The surface at issue is a stretch of loops on a thioredoxin family protein from Micrococcales: an exposed patch of greasy side chains, interrupted by small residues whose backbone is open to hydrogen bonding. The binder is a nanobody, a single antibody domain that reaches its target mainly through three loops, CDR1, CDR2 and CDR3.

Target: MSEHTLTVLLVPDCPHAAHALDLAQQALVAIGLNATIETLEINDQAQADRLQFAGSPSFHLDGTDLFPTNSPPAIACRVYPTTAGLSGTPDLRDLTDALNAASH

Starting binder: QVQLQESGGGLVQAGGSLRLSCVASGRALSELWNVWFRQAPGKERKFVAAIHGDRTYYAESVKGRFTISRDNAKNTVHLQMNSLKPEDTAVYYCHSYDISEDINYWGKGTQVTVSS

The predicted pose of the binder on its target:
């Protein structure tokens, strides 16, 4: 039985933080993945570089970004394409799909 | 309030090219995310390309074939579509996103039809 860690990476005072955490919880429940949700605050560029942080919020499963990108690491907002346009958080379906792909 | 108007759609043979334009009024596009989405018959609307500041972003299915650009003087975003395939057939929507206000703006769409 393997346990995973889903990390929600955020900048200080990210306006999407609450929604991102809610999405993370909903996605784990939806696919039945055994994981602990953690948050990590990104405060400087050296930290962003080390973690390959592509903006707030990011979702990493066991250290790997669920939405890989060519964008350089940055302390900035992240945008996600959704069926309703760009958003500061991904659609639940995209997050569950990414979790399924990464955990199997 | 932002108003967006697309143009440049049409019928083209596979392997051909089209250039879409989207003219905005109400706000400078340089302040926003500028995006193209497309919707094929019977399918969900899907992301195609975006430009914000000096950076461009592409869906994997269009990388290397499509190029997004912005003309700030004309407040216009373009989508250059090369090497078109029948699966590119869709209504293409101009979209602008204000991340600070979390507001989406949409054009009415322009039809692109790629014949085999």

Residues are counted straight along each chain, not by an antibody scheme. In the starting model, the binder's W33 and V35 (CDR1) and Y97 (CDR3) gather around the target's L86, with V79 beside it. H95 and N104 (CDR3) hydrogen-bond to the backbone of L86, and Y97 to that of G88. At the edges, R55 (CDR2) lies on P72, I99 (CDR3) on C77, and E44 (framework) pairs with R93.

Every structure and outcome below was computed, not measured, and experiments could disagree. Each trial altered the template, meaning the best design so far.

## Trial 1: I99→Q

The swap fell in CDR3, where the binder's I99 packed against the target's C77. The binder bearing I99→Q was predicted to stick to the target better than the template, and it became the new template. Q99's side chain hydrogen-bonded to the backbone of C77 and also lay against V79. A likely reason is that a polar side chain can use exposed backbone that isoleucine cannot.

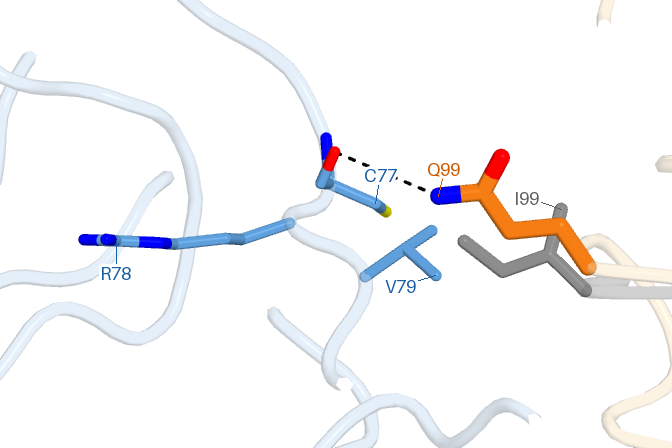
The I99→Q swap near the target's C77, R78 and V79, with the old side chain gray, the new one orange and target residues blue. Throughout, dashed lines are the polar contacts of just the one model drawn; the text counts only contacts that most of the models share.

## Trial 2: Y97→I, Q99→P, D102→G

All three swaps were in CDR3. Y97 packed on V79, L86 and S87; Q99 held C77 and V79; D102 only grazed H16, S87 and G88. The predicted effect of the trio on binding was strongly detrimental, so the template stood. The model settled on no trustworthy pose, leaving no new contacts to interpret. Isoleucine lacks tyrosine's aromatic ring, which may have mattered, but the three swaps cannot be separated.

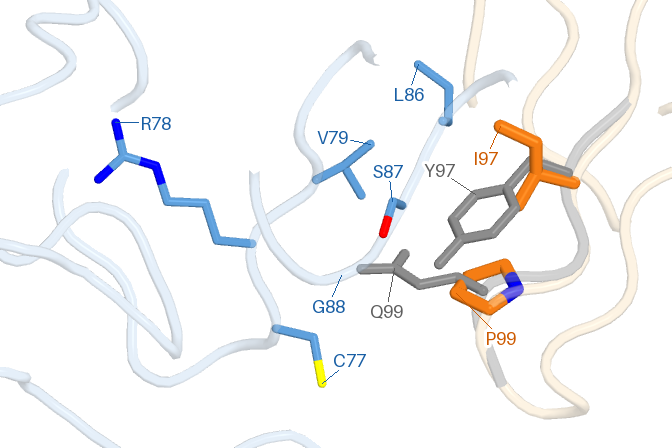
Y97→I and Q99→P laid onto the earlier pose, near C77, R78, V79, L86, S87 and G88.

## Trial 3: W33→F

W33, in CDR1, packed on the target's V79 and L86. Model output for W33→F: impaired binding to the target, so W33 stayed. F33 still packed on the same two residues. Phenylalanine is smaller than tryptophan, which may have cost some contact area, but the list of neighbors does not itself explain the loss.

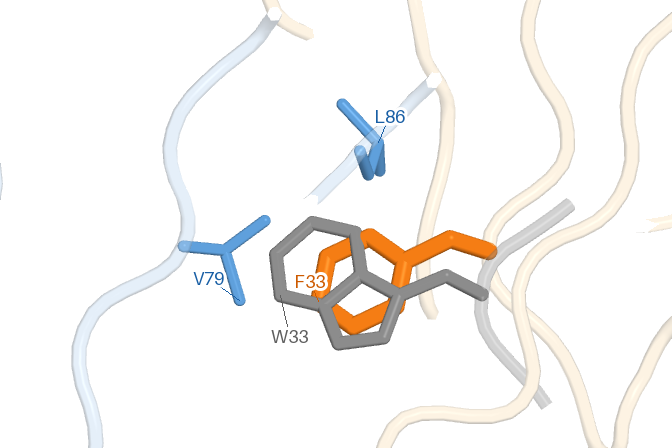
The W33→F swap beside V79 and L86.

## Trial 4: W33→F, R55→K, Y97→S

This trial repeated the CDR1 swap and added two. R55, in CDR2, brushed S71 and P72, while Y97, in CDR3, packed on V79, L86 and S87. The binder bearing all three was predicted to stick far worse than the template, which was kept. Again no reliable pose emerged. Serine is too small to replace tyrosine's broad ring, a plausible contributor, though the trial does not isolate it.

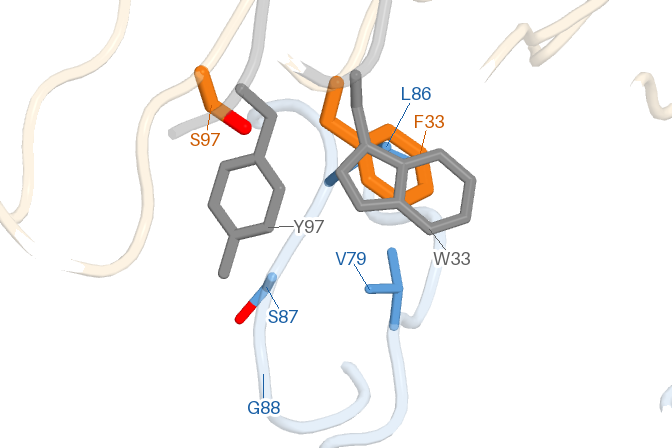
Y97→S and W33→F laid onto the earlier pose, near V79, L86, S87 and G88.

## Trial 5: A28→S, Q99→R, D102→N

A28, in CDR1, had no steady contact with the target. In CDR3, Q99 hydrogen-bonded to the backbone of C77 and packed on V79, while D102 grazed H16, S87 and G88. The predicted effect on binding was strongly detrimental, and the template was unchanged. With no dependable pose, the contacts cannot say why. Arginine did bring a positive charge and more bulk to position 99, which may have suited it poorly.

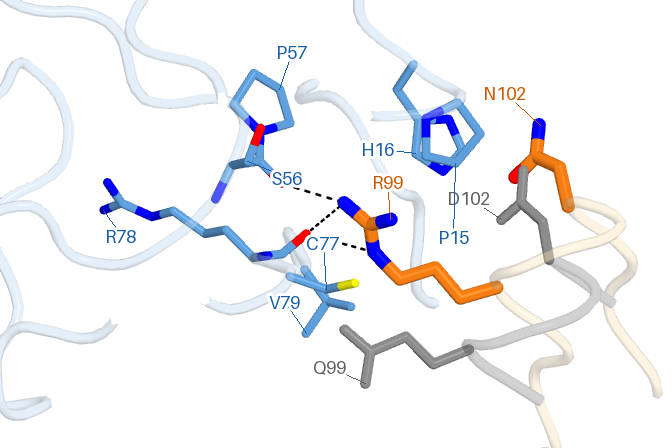
Q99→R and D102→N near P15, H16, S56, P57, C77, R78 and V79.

## Trial 6: V35→A

V35, in CDR1, packed on the target's L86. Model output for V35→A: improved binding to the target, and A35 was carried forward. A35 itself made only slight contact with L86, but the binder's F37, F47 and H95 now packed there, while W106 lost its contact with A84. The smaller side chain may have left room for its neighbors to close around the leucine.

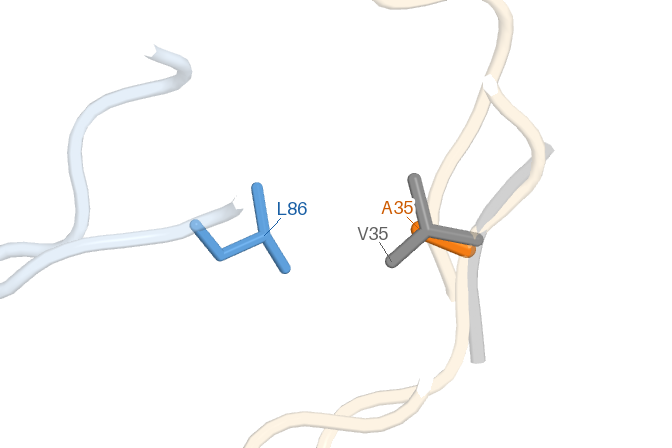
The V35→A swap beside L86.

## Trial 7: R55→I, Y57→L, H95→R

In CDR2, R55 packed on P72 and Y57 brushed S71. In CDR3, H95 packed on G85 and L86 and hydrogen-bonded to the backbone of L86. The binder bearing these swaps was predicted to stick far worse than the template, which remained in place. R95 held no steady contact, I55 lost P72, and L57 only skimmed T69, S71 and V79. Arginine's size and charge may not suit the site beside L86, though the blame is shared among three swaps.

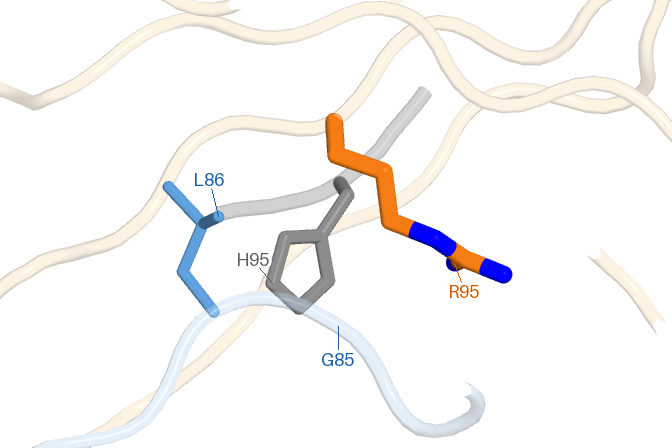
The H95→R swap near G85 and L86.

## Trial 8: Y97→K, D102→I, N104→K

All three swaps were in CDR3. Y97 packed on V79, L86 and S87 and hydrogen-bonded to the backbone of G88; D102 grazed H16 and G88; N104 lightly touched A84, G85 and L86. The predicted effect on binding was strongly detrimental, and the template held. K97 kept L86 and S87 but lost V79 and G88, and I102 lost its contacts. Two added positive charges near a greasy patch are a likely burden, even though E101 newly packed on H16.

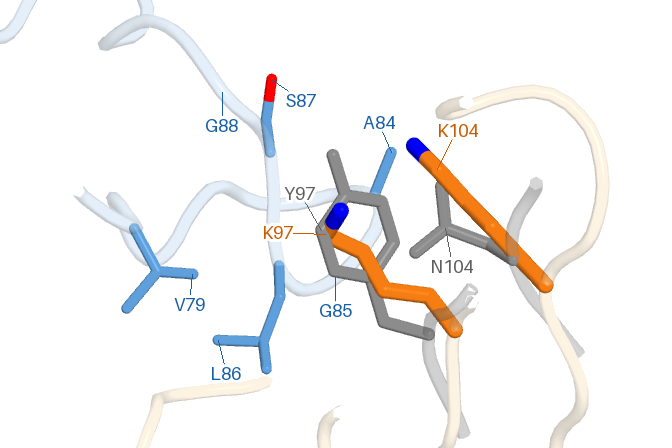
Y97→K and N104→K near V79, A84, G85, L86, S87 and G88.

## Trial 9: A50→D, Y57→F, Y97→T

A50, in CDR2, had no steady contact, and Y57 nearby brushed S71. Y97, in CDR3, packed on V79, L86 and S87 and hydrogen-bonded to G88's backbone. Model output for the three swaps: severely impaired binding to the target, so none was kept. T97 barely met L86, W33 lost L86, and D50 was pressed against that same leucine. A charged side chain against a greasy one is usually unfavorable, but the small T97 may have contributed too.

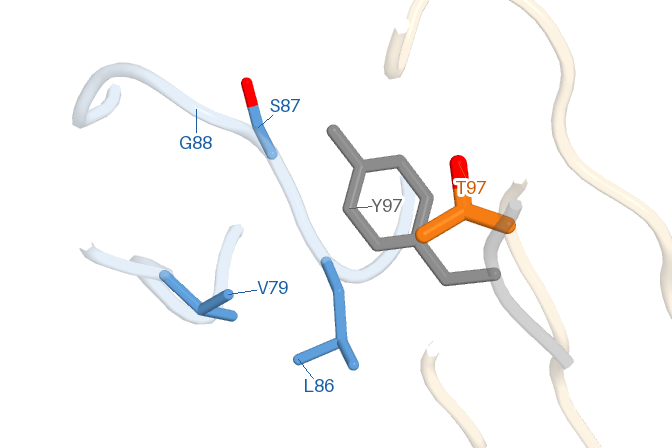
The Y97→T swap near V79, L86, S87 and G88.

## Trial 10: D102→S

D102, in CDR3, made only light contact with the target's H16 and G88. The binder bearing D102→S was predicted to stick about as well as the template, which was retained. S102 still grazed H16 but no longer G88. Contacts this slight probably contributed little to begin with.

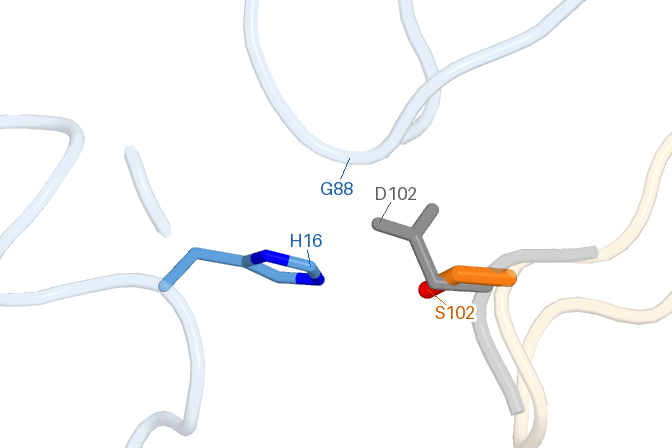
The D102→S swap near H16 and G88.

## Trial 11: A28→P, G53→D, Q99→E

A28 (CDR1) and G53 (CDR2) had no steady target contact, while Q99 (CDR3) packed on C77 and V79. The predicted effect of the three swaps on binding was neutral, so the template did not change. P28 and D53 still touched nothing steadily, and E99 packed on the same two residues. Glutamate is close to glutamine in size, which may be why the packing survived.

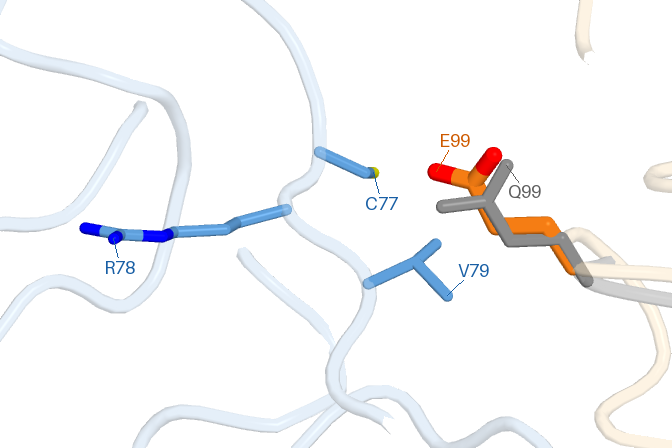
The Q99→E swap near C77, R78 and V79.

## Trial 12: Y97→H

This trial changed Y97 alone. In CDR3, it packed on V79, L86 and S87 and hydrogen-bonded to the backbone of G88. Model output for Y97→H: impaired binding to the target, so the tyrosine stayed. H97 packed on L86 and hydrogen-bonded to its backbone, but lost V79, S87 and G88. Histidine is aromatic and polar but smaller, and it probably could not cover the same ground.

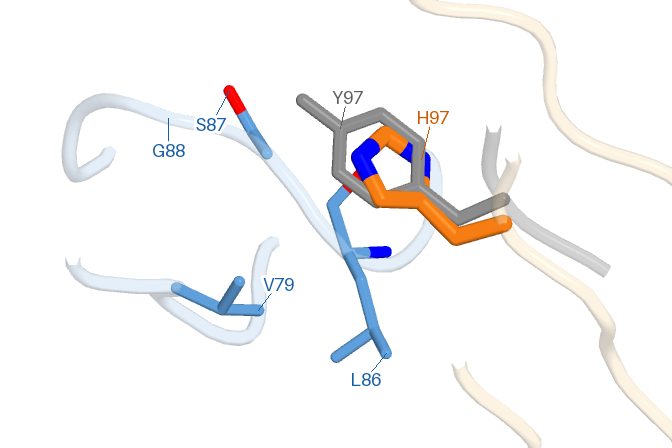
The Y97→H swap near V79, L86, S87 and G88.

## Trial 13: H95→F

H95, in CDR3, packed on G85 and L86 while hydrogen-bonding to the backbone of L86. The binder bearing H95→F was predicted to stick far worse than the template, which kept its histidine. F95 packed on the same two residues but lost the hydrogen bond. Phenylalanine's side chain has no polar group to make one, the likeliest reason for the drop.

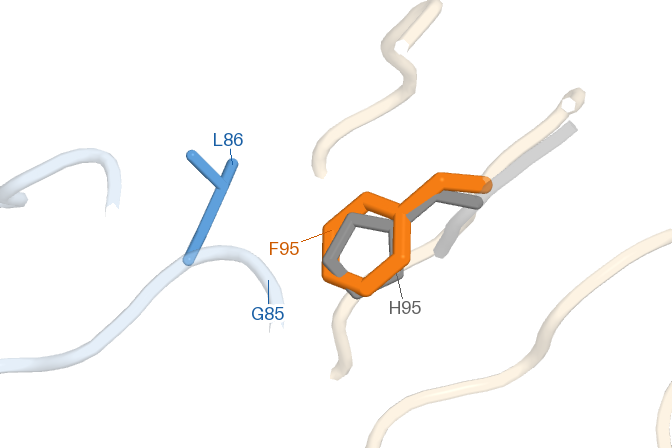
The H95→F swap near G85 and L86.

## Trial 14: Q99→E

Here the glutamate swap was tried alone. Q99, in CDR3, packed on C77 and V79. The predicted effect of Q99→E on binding was neutral, and the template kept Q99. E99 touched both residues more lightly. The added negative charge seems to have brought neither a clear gain nor a clear cost.

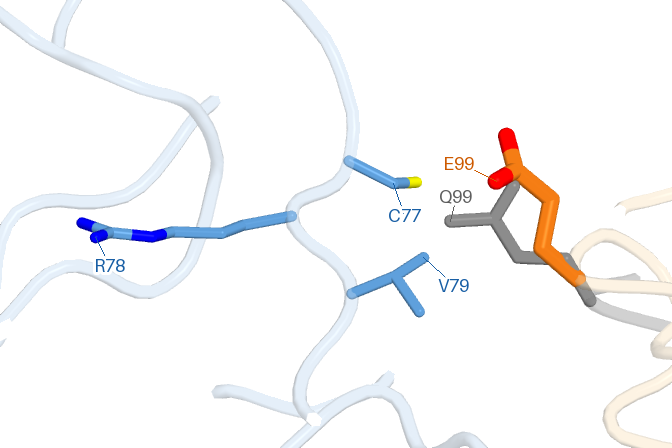
The Q99→E swap, tried alone, near C77, R78 and V79.

## Trial 15: W33→F, Q99→W, I103→R

W33, in CDR1, packed on V79 and L86. In CDR3, Q99 packed on C77 and V79, while I103 had no steady contact. Model output for the three swaps: improved binding to the target, and all three entered the template. W99 packed on C14, P15, H16, S56 and C77, its side chain hydrogen-bonded to the backbone of S56 and R78, and its own backbone bonded to H16. F33 now lay on C77 and V79; R103 touched nothing steadily. The large aromatic ring probably helped, but this trial does not isolate it.

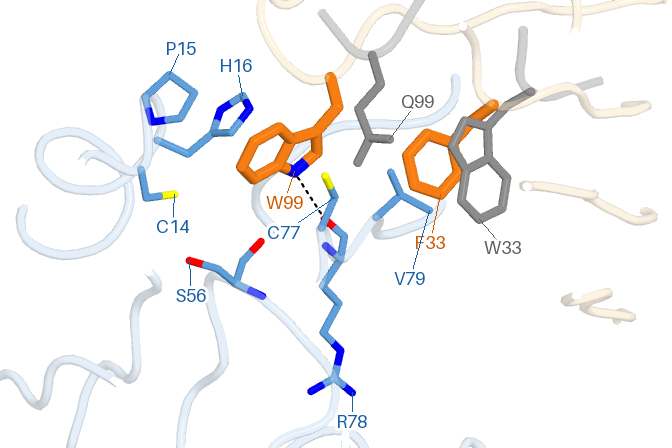
Q99→W and W33→F near C14, P15, H16, S56, C77, R78 and V79.

## Trial 16: A50→L, Y57→T, N104→S

In CDR2, A50 brushed L86 and Y57 brushed S71; in CDR3, N104 lightly touched A84, G85 and L86. The binder bearing these swaps was predicted to stick better than the template and replaced it. L50 packed on V79, T57 had no steady contact, and S104 only grazed L86. A greasy leucine against a greasy valine is a sensible source of the gain, though the swaps were not tested separately.

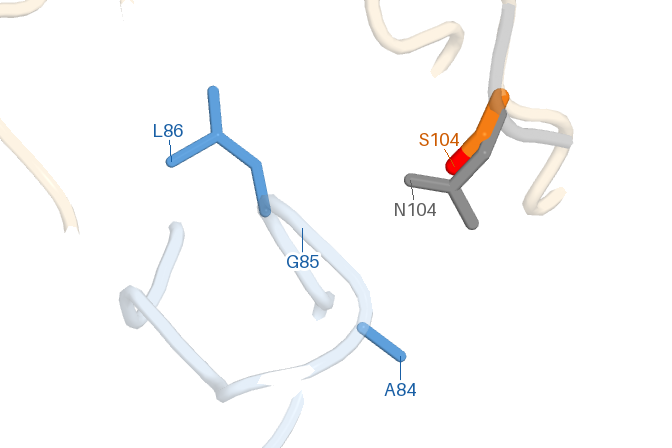
The N104→S swap near A84, G85 and L86.

## Trial 17: W99→S

W99, in CDR3, packed on C14, P15, H16, S56 and C77, with hydrogen bonds to H16 and to the backbone of S56 and R78. The predicted effect of W99→S on binding was detrimental, so the tryptophan stayed. S99 kept the bond from its backbone to H16 and added one from its side chain, but lost the broad packing. Serine is probably too small to fill the space.

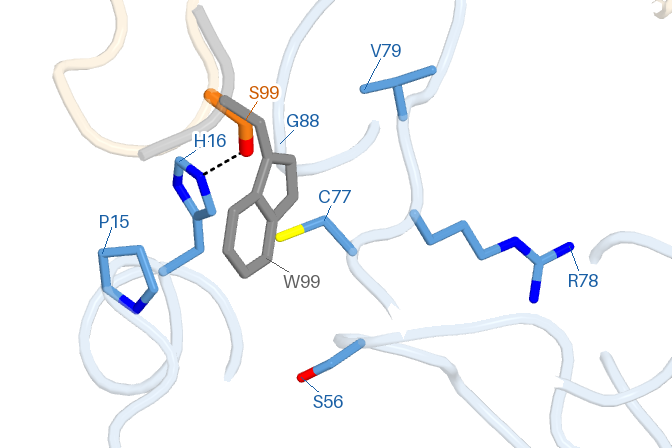
The W99→S swap near P15, H16, S56, C77, R78, V79 and G88.

## Trial 18: A35→V, T57→Y, W99→S

A35, in CDR1, packed on L86; T57, in CDR2, had no steady contact; W99, in CDR3, made the broad contacts just described. Model output for the three swaps: severely impaired binding to the target, and the template stood. V35 still packed on L86 and Y57 hydrogen-bonded to S71, but S99 only grazed H16 and C77, and F37 lost L86. Losing the large ring at 99 is again a likely factor; the share owed to the other two is unclear.

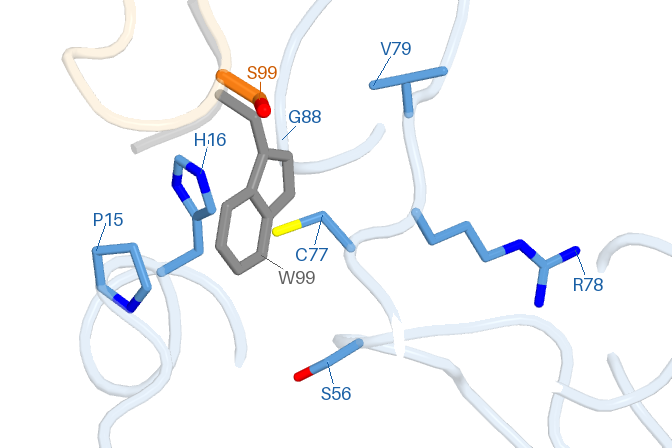
The W99→S swap from the three-swap variant, near P15, H16, S56, C77, R78, V79 and G88.

## Trial 19: F33→W, Y97→F, W99→I

F33, in CDR1, packed on C77 and V79. In CDR3, Y97 packed on V79, L86 and S87 and bonded to G88's backbone, while W99 spread over its wide site. The binder bearing these swaps was predicted to stick worse than the template, which was kept. F97 held its packing but lost the hydrogen bond, I99 reached only C77, and W33 only V79. Isoleucine's smaller, nonaromatic side chain may explain part of the loss.

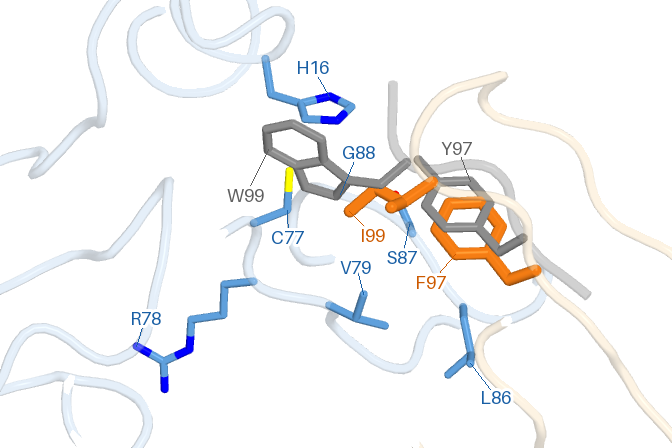
W99→I and Y97→F near H16, C77, R78, V79, L86, S87 and G88.

## The best design

The template left standing was the design from trial 16. It differs from the start by W33→F, V35→A, A50→L, Y57→T, I99→W, I103→R and N104→S, and its predicted binding is far better than the starting design's.

Final binder: QVQLQESGGGLVQAGGSLRLSCVASGRALSELFNAWFRQAPGKERKFVALIHGDRTTYAESVKGRFTISRDNAKNTVHLQMNSLKPEDTAVYYCHSYDWSEDRSYWGKGTQVTVSS

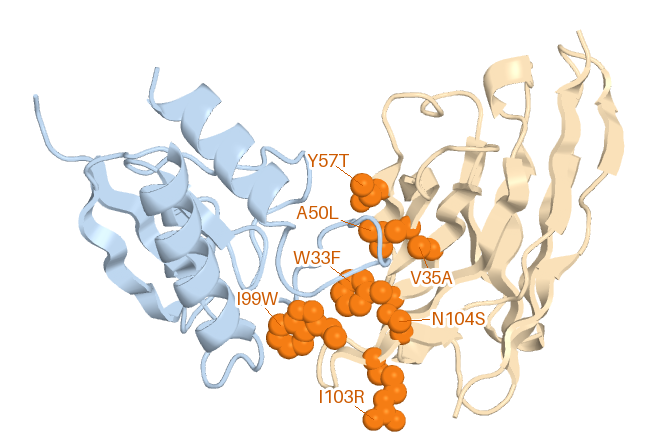
The whole final complex, target pale blue and binder pale orange, with side chains that differ from the start as orange spheres.

## What this target wants from a binder

The predictions favor a binder that closes around the target's L86 and V79 while hydrogen-bonding to nearby backbone. Position 95 wants histidine, which packs and bonds at once; phenylalanine, tried alone, kept only the packing and fared far worse. Position 97 wants tyrosine. Histidine alone was worse there, and every other replacement came in a losing combination.

Position 99 favors a large aromatic side chain that can also hydrogen-bond. Tryptophan arrived with other swaps, but replacing it with serine alone cost predicted binding. Glutamine and glutamate were serviceable there before it. Position 35 favors a small residue, since alanine alone improved on valine.

Other lessons are less certain. Leucine at 50 looks promising and aspartate there looks risky, but both came with company. Position 33 depends on its surroundings: phenylalanine was worse alone, yet belongs to the best design. Position 102 tolerated serine. Above all, avoid small replacements at 97 and 99, and be wary of placing charge against the greasy center.